The target is an RNA polymerase sigma factor from Alphaproteobacteria.

Target sequence: MSDDVLRHIPALRLFARSLTGRYGDADDLVQDTLVRAISSAARYTPGTNMRAWLFTIMRNHFYNQRVKLVRERPGLEDCVSGQPTTPDQQYWHVRGREIEGALLALPRTYREAVMLVLVTGESYQSAADILEVDIGTIKSRINRGRRMLQDALGEEV

Starting nanobody, numbered sequentially along its chain: QVQLVESGGGLVQPGGSLRLSCAASGFSLSTYWNYWVRQAPGKGPEWLSHMNPSGSTKKYTDSVKGRFTISRDNAKNTLYLQMNSLKPDDTAVYYCVALNTGPNPTMYWGQGTQVTVSS

In silico complex, binder last:
Amino acid sequence: MSDDVLRHIPALRLFARSLTGRYGDADDLVQDTLVRAISSAARYTPGTNMRAWLFTIMRNHFYNQRVKLVRERPGLEDCVSGQPTTPDQQYWHVRGREIEGALLALPRTYREAVMLVLVTGESYQSAADILEVDIGTIKSRINRGRRMLQDALGEEV
Amino acid sequence: QVQLVESGGGLVQPGGSLRLSCAASGFSLSTYWNYWVRQAPGKGPEWLSHMNPSGSTKKYTDSVKGRFTISRDNAKNTLYLQMNSLKPDDTAVYYCVALNTGPNPTMYWGQGTQVTVSS
């Protein structure tokens, strides 16, 4: 159990960042997720998609905390980097930072869907289950999120 | 060698107090997230408390808030759990856990110390 969870931590950091945005405490969200996963280990069905199960725990906790903080000011997460850029193979590290920046500038609902499907590789159905929306909504969010990234980066995503 | 060694467990009466210690070697606790986890007989593991690397954030599960206190002495590289107002339901093996969530995540567990609360 614990070793399997460790290998998913990099993906959990990515999804946590997509939920909290550029300025939120993604590290705290990862820790809260791991705490809940350890306490709920008996509810995980071995042989199923553990990463999706962990994403579900993380997302549910994130939104439960936001319900408690309904008067918080979430606008700090809505920065948009609108500048398209042209990639160069010799500078792929620079391009990676530009892609991350454009991703974090997306509105959260698009950002979380794009992160799950296009970055971590979850299926549309898995993403729909994690985000508690129908699969048509996921397809729409991915389509629009991809166009927003393409506009920001000047290339096909 | 990397090691976490818990101590300070034992038999105590209800209402009593114990202080658990967790001495770390081979790494600095202040660069890891630090946890106390317990496991009662026939139960799954239960998270009790954790502290971030700097020590500025401490969190507790509801069942121990106000009774248990997590702290750390960086000079001794030792994590503590002060347990007050102990109840029979607190009977368990208590584990110290250190977690690094960096690019190469690492989790270390101690071997545990038994706490028994009984009249």

All structures and binding effects described here are computed, and none has been measured.

Problem: Is the Pro105 to Asn mutant, altered in CDR3, predicted to retain less affinity than the starting nanobody?

Solution: Yes, it is expected to retain less. Pro105 rests against the target's helical Leu6, Ile9 and Pro10, whereas the mutant has no reliable docking position. A rigid, nonpolar ring probably suits this greasy patch better than a polar amide.

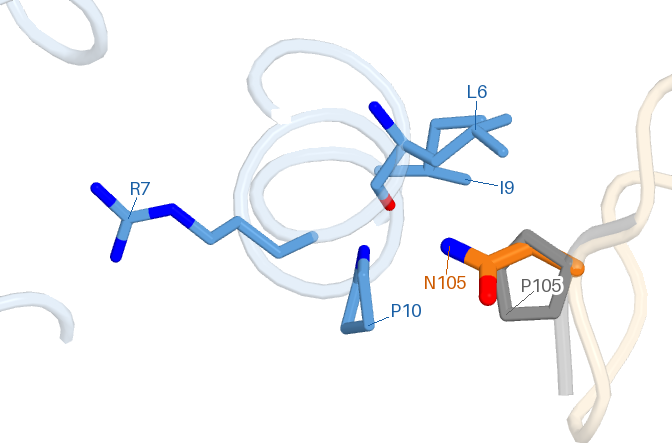
Pro105 to Asn, overlaid on the earlier pose, with the old side chain gray, the new one orange and target Leu6, Ile9 and Pro10 blue. Only one of the repeated predictions is pictured each time, with dashes for its possible hydrogen bonds; the description keeps to bonds found in a majority of the models.

Problem: Does Met107 to Val, in CDR3, make a better predicted binder?

Solution: No, it is about the same. Both side chains touch the target's Leu6, and the binder's Leu99 and Trp109 now reach target Met1. Either hydrophobic residue seems adequate, and Met107 stays.

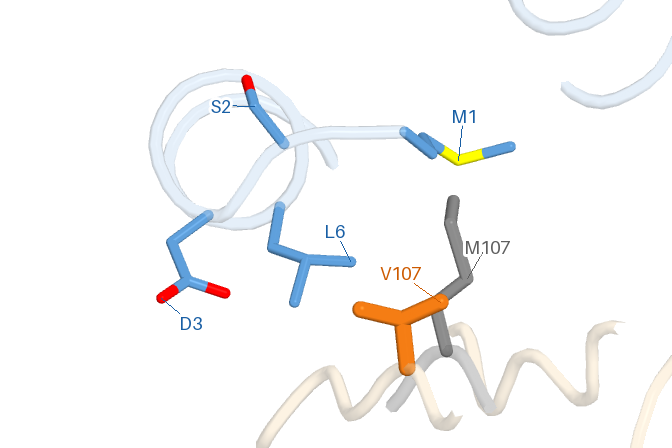
Met107 to Val near target Met1 and Leu6.

Problem: Does Thr101 to Tyr, in CDR3, compromise modelled binding?

Solution: Yes, it does. Thr101 lies against target Ile9 and makes a backbone hydrogen bond to target Arg13. The mutant cannot be placed with confidence, perhaps because tyrosine's long side chain fits this spot poorly.

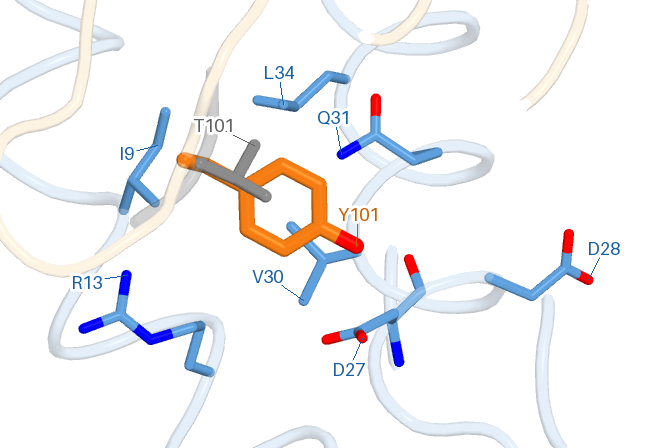
Thr101 to Tyr, overlaid on the earlier pose, near target Ile9, Arg13 and Gln31.

Problem: Does combining Tyr35 to His in CDR1 with Leu99 to Trp and Gly102 to Ala in CDR3 reduce predicted affinity?

Solution: Yes, it seems to decrease. Originally, Tyr35 hydrogen-bonds to target Gln31, Leu99 grazes target Leu6, Ile9, Gln31 and Leu34, and Gly102 skims target Arg13. No convincing complex emerges, and the blame cannot be assigned to one mutation.

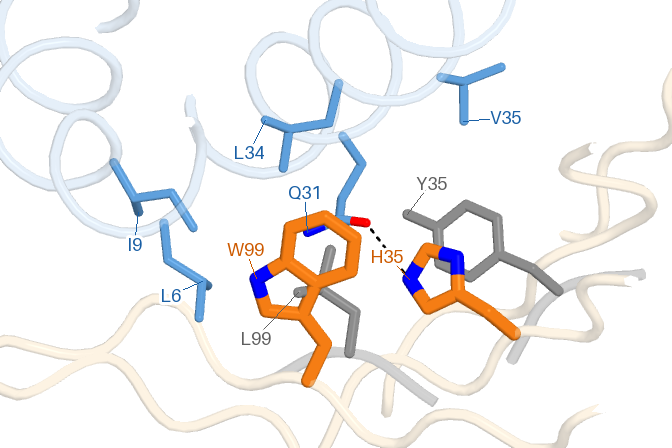
Leu99 to Trp and Tyr35 to His near target Ile9, Gln31 and Leu34.

Problem: Is Lys59 to Glu, in CDR2, a gain or a loss for predicted binding?

Solution: Seemingly a loss. Lys59 forms salt bridges with target Asp28 and Asp32. Glutamate probably turns that attraction into repulsion, and the mutant's placement is uncertain.

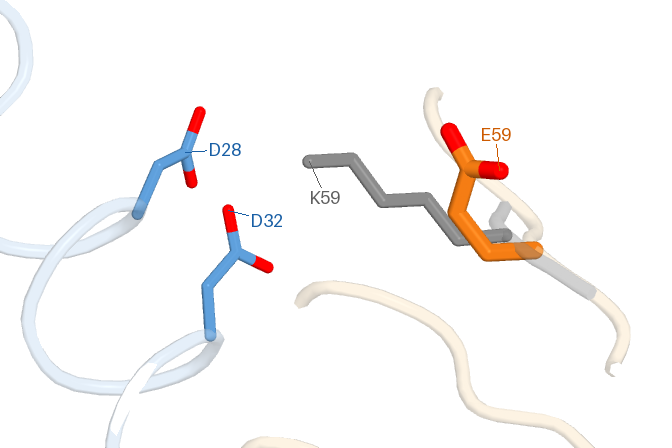
Lys59 to Glu near target Asp28 and Asp32.

Problem: Is a mutant with only Gly102 to Ala expected to retain less affinity than the best design so far?

Solution: No, it is predicted to hold more, and it becomes the best design so far. Both residues just brush target Arg13, so contacts do not explain the gain. Alanine may steady CDR3 by restricting its backbone.

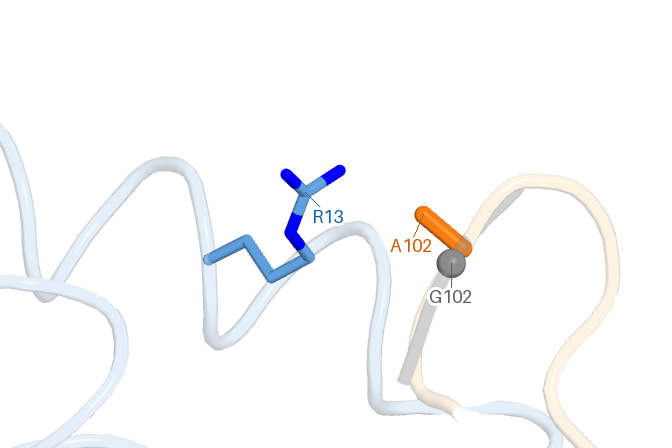
Gly102 to Ala near target Arg13.

Problem: Does Leu99 to Asn make a better predicted binder?

Solution: No, a worse one. Asparagine replaces leucine's light contacts with a hydrogen bond to target Gln31, but the binder's Pro105 loses its packing against target Leu6. The new bond apparently does not repay the lost nonpolar contact.

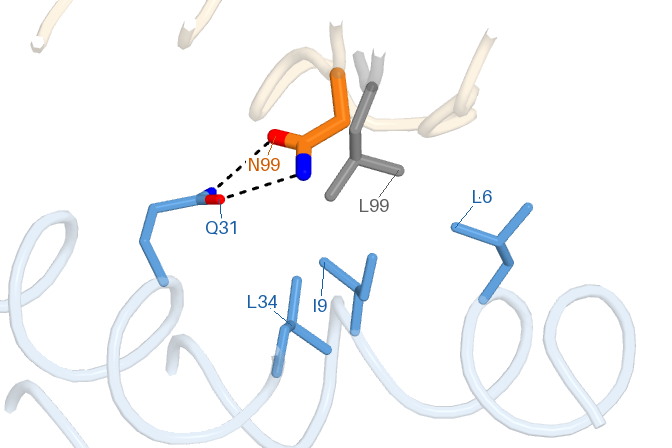
Leu99 to Asn near target Leu6, Ile9, Gln31 and Leu34.

Problem: Do Leu99 to Asn, Thr101 to His and Thr106 to Ser, together in CDR3, compromise modelled binding?

Solution: They don't; they strengthen it in the model, and all three join Ala102 in the best design so far. Where threonine packed against target Ile9, His101 also reaches target Arg13, Asp27, Val30 and Gln31, hydrogen-bonding to Asp27 and Gln31. Asn99 bonds to Gln31 too, while Ser106, like its predecessor, only grazes target Leu6. The binder's framework Trp47 gains a backbone hydrogen bond to target Ser39.

Histidine's compact ring can donate and accept hydrogen bonds, which may suit this partly polar site. Since Asn99 alone is a setback, its partners appear to matter, though neither is tested singly.

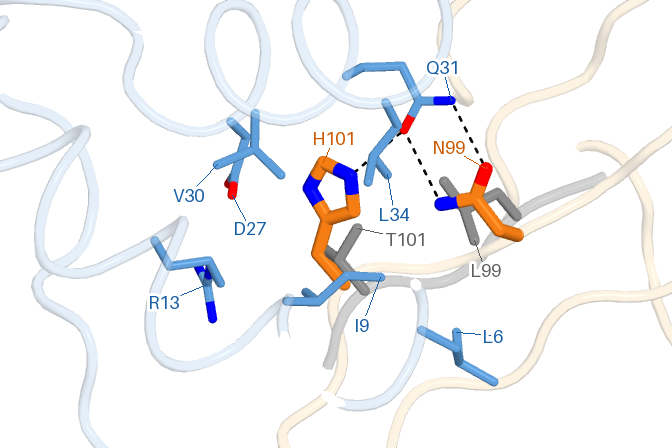
Thr101 to His and Leu99 to Asn near target Ile9, Asp27 and Gln31.

Problem: Does Pro103 to Leu, in CDR3, reduce predicted affinity?

Solution: Yes, it seems to fall sharply. Pro103 sits against target Gln90, while the mutant finds no dependable fit. Proline may matter as much for shaping the loop as for this contact.

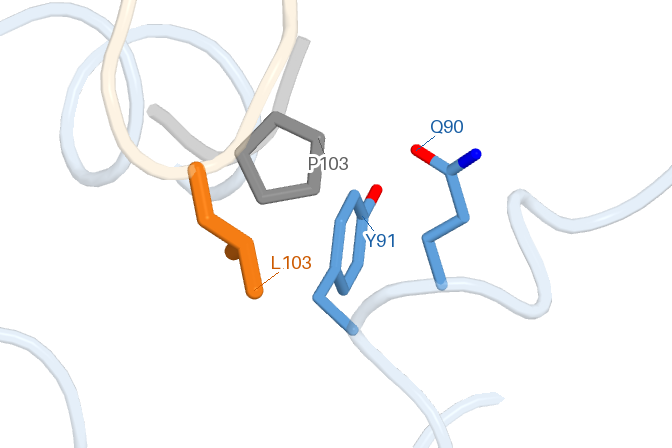
Pro103 to Leu near target Gln90 and Tyr91.

Problem: Is Ser106 to Tyr a gain or a loss for predicted binding?

Solution: Seemingly a large loss. Serine makes only glancing contact with target Leu6, yet tyrosine leaves the docking unresolved. A position that tolerates threonine and serine may lack room for a large ring.

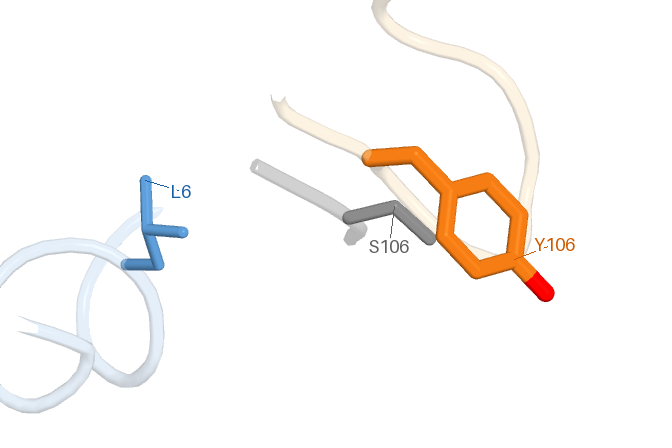
Ser106 to Tyr near target Leu6.

Problem: Is a mutant combining Trp33 to Tyr in CDR1, Pro105 to Val and Met107 to Leu predicted to retain less affinity?

Solution: Yes, far less in the model. Trp33 covers target Asp27, Asp28 and Gln31, Pro105 meets target Leu6 and Ile9, and Met107 meets target Ser2 and Leu6. The mutant has no trustworthy pose. Each swap preserves aromatic or nonpolar character, so shape may matter, but the individual effects are unknown.

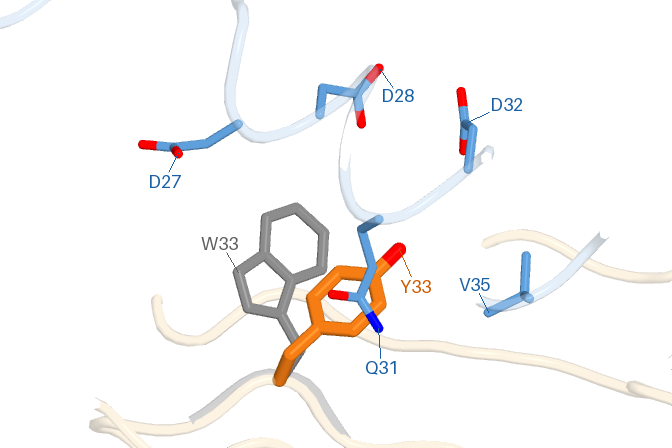
Trp33 to Tyr, overlaid on the earlier pose, near target Asp27, Asp28 and Gln31.

Problem: Do Tyr35 to Trp, Asn99 to Gly and Ser106 to Lys together make a better predicted binder?

Solution: No, a far worse one. Tyr35 by now leans on target Val35 and Ile38, Asn99 bonds to target Gln31, and Ser106 skims target Leu6. The mutant does not dock convincingly. Glycine removes a hydrogen-bonding side chain and the other two add bulk, any of which could contribute.

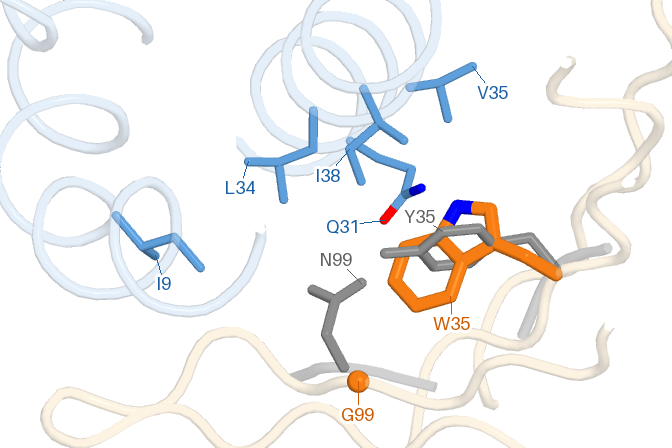
Tyr35 to Trp and Asn99 to Gly near target Gln31, Val35 and Ile38.

Problem: Does combining Tyr35 to Leu, His50 to Leu in CDR2 and Pro105 to Leu compromise modelled binding?

Solution: Yes, severely. The binder's Tyr35 and His50 both contact target Val35, and Pro105 contacts target Leu6 and Ile9. With three leucines, no credible arrangement appears. Every mutant lacking Pro105 has fared poorly, making its loss a suspect, though the other mutations may share responsibility.

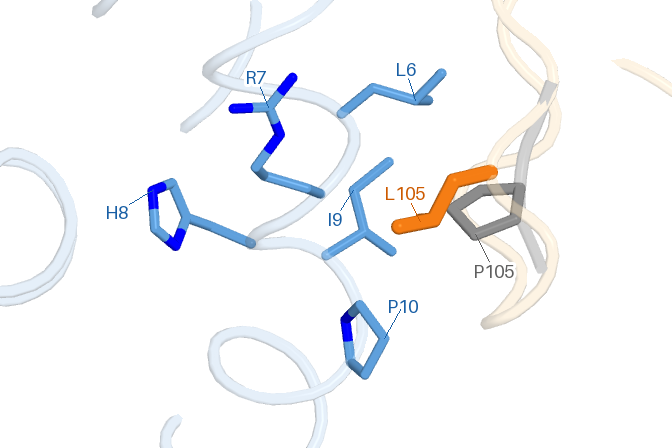
Pro105 to Leu, overlaid on the earlier pose, near target Leu6, Ile9 and Pro10.

Problem: Does Lys59 to Asp reduce predicted affinity?

Solution: Yes, it seems to drop steeply, leaving no reliable pose. Like glutamate, aspartate cannot replace lysine's salt bridges to target Asp28 and Asp32, and it probably repels both.

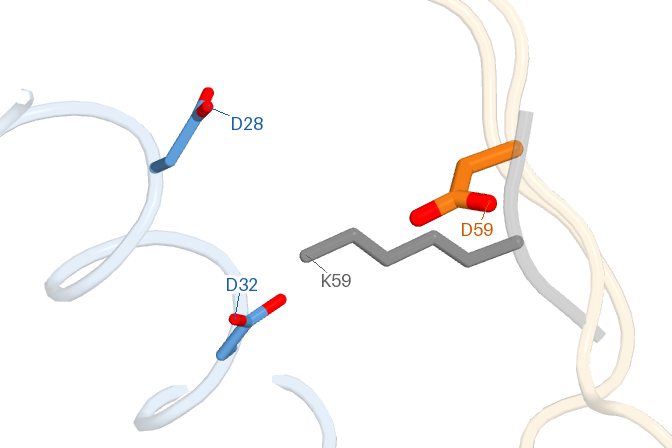
Lys59 to Asp near target Asp28 and Asp32.

Problem: Is Tyr35 to Ile a gain or a loss for predicted binding?

Solution: Seemingly a large gain, and the mutation is kept. Isoleucine retains tyrosine's contact with target Val35 but gives up target Ile38, while the binder's His50 gains packing against target Gln31. The smaller, branched side chain may let its neighbors settle closer to the helix. Leucine appears here only alongside other mutations, so whether it could do likewise is unknown.

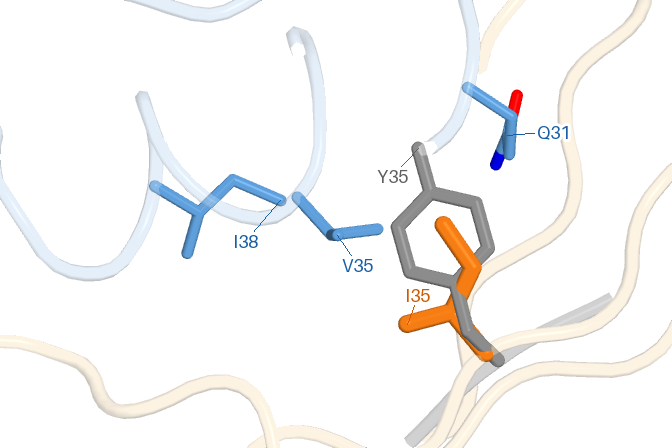
Tyr35 to Ile near target Gln31, Val35 and Ile38.

This last mutant is the best overall, with a confidently modelled interface and far better predicted binding than the start. It carries Tyr35 to Ile, Leu99 to Asn, Thr101 to His, Gly102 to Ala and Thr106 to Ser.

Final sequence: QVQLVESGGGLVQPGGSLRLSCAASGFSLSTYWNIWVRQAPGKGPEWLSHMNPSGSTKKYTDSVKGRFTISRDNAKNTLYLQMNSLKPDDTAVYYCVANNHAPNPSMYWGQGTQVTVSS

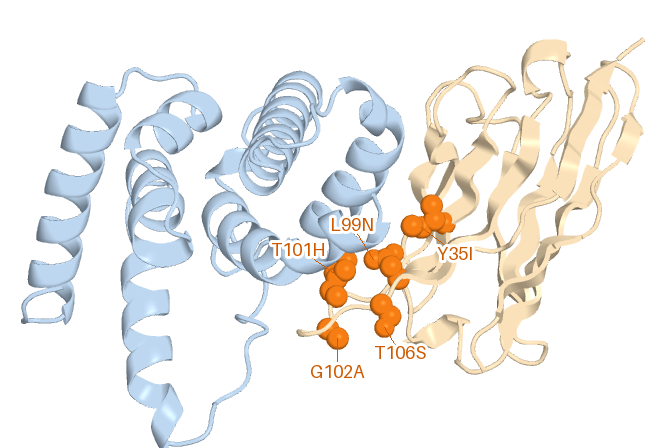
The final complex, with the target pale blue, the binder pale orange and the changed side chains as orange spheres.

Against this target, the predictions favor a binder that matches nonpolar, polar and charged patches on its helices. Target Leu6 and Ile9 suit the binder's Pro105, supported by methionine or valine at 107. Target Val35 and Ile38 suit hydrophobic packing from the binder's Ile35, Val37, Pro45 and Trp47. Around target Asp27 and Gln31, the favored arrangement pairs hydrogen bonds from His101 and Asn99 with ring packing from Trp33 and His50. Target Asp28 and Asp32 call for a positive charge, supplied by Lys59.

Within CDR3, the predictions also favor alanine at 102, proline at 103 and a small residue at 106. They argue against acids at 59, tyrosine at 101 or 106, replacing Pro103 or Pro105, and introducing Asn99 on its own.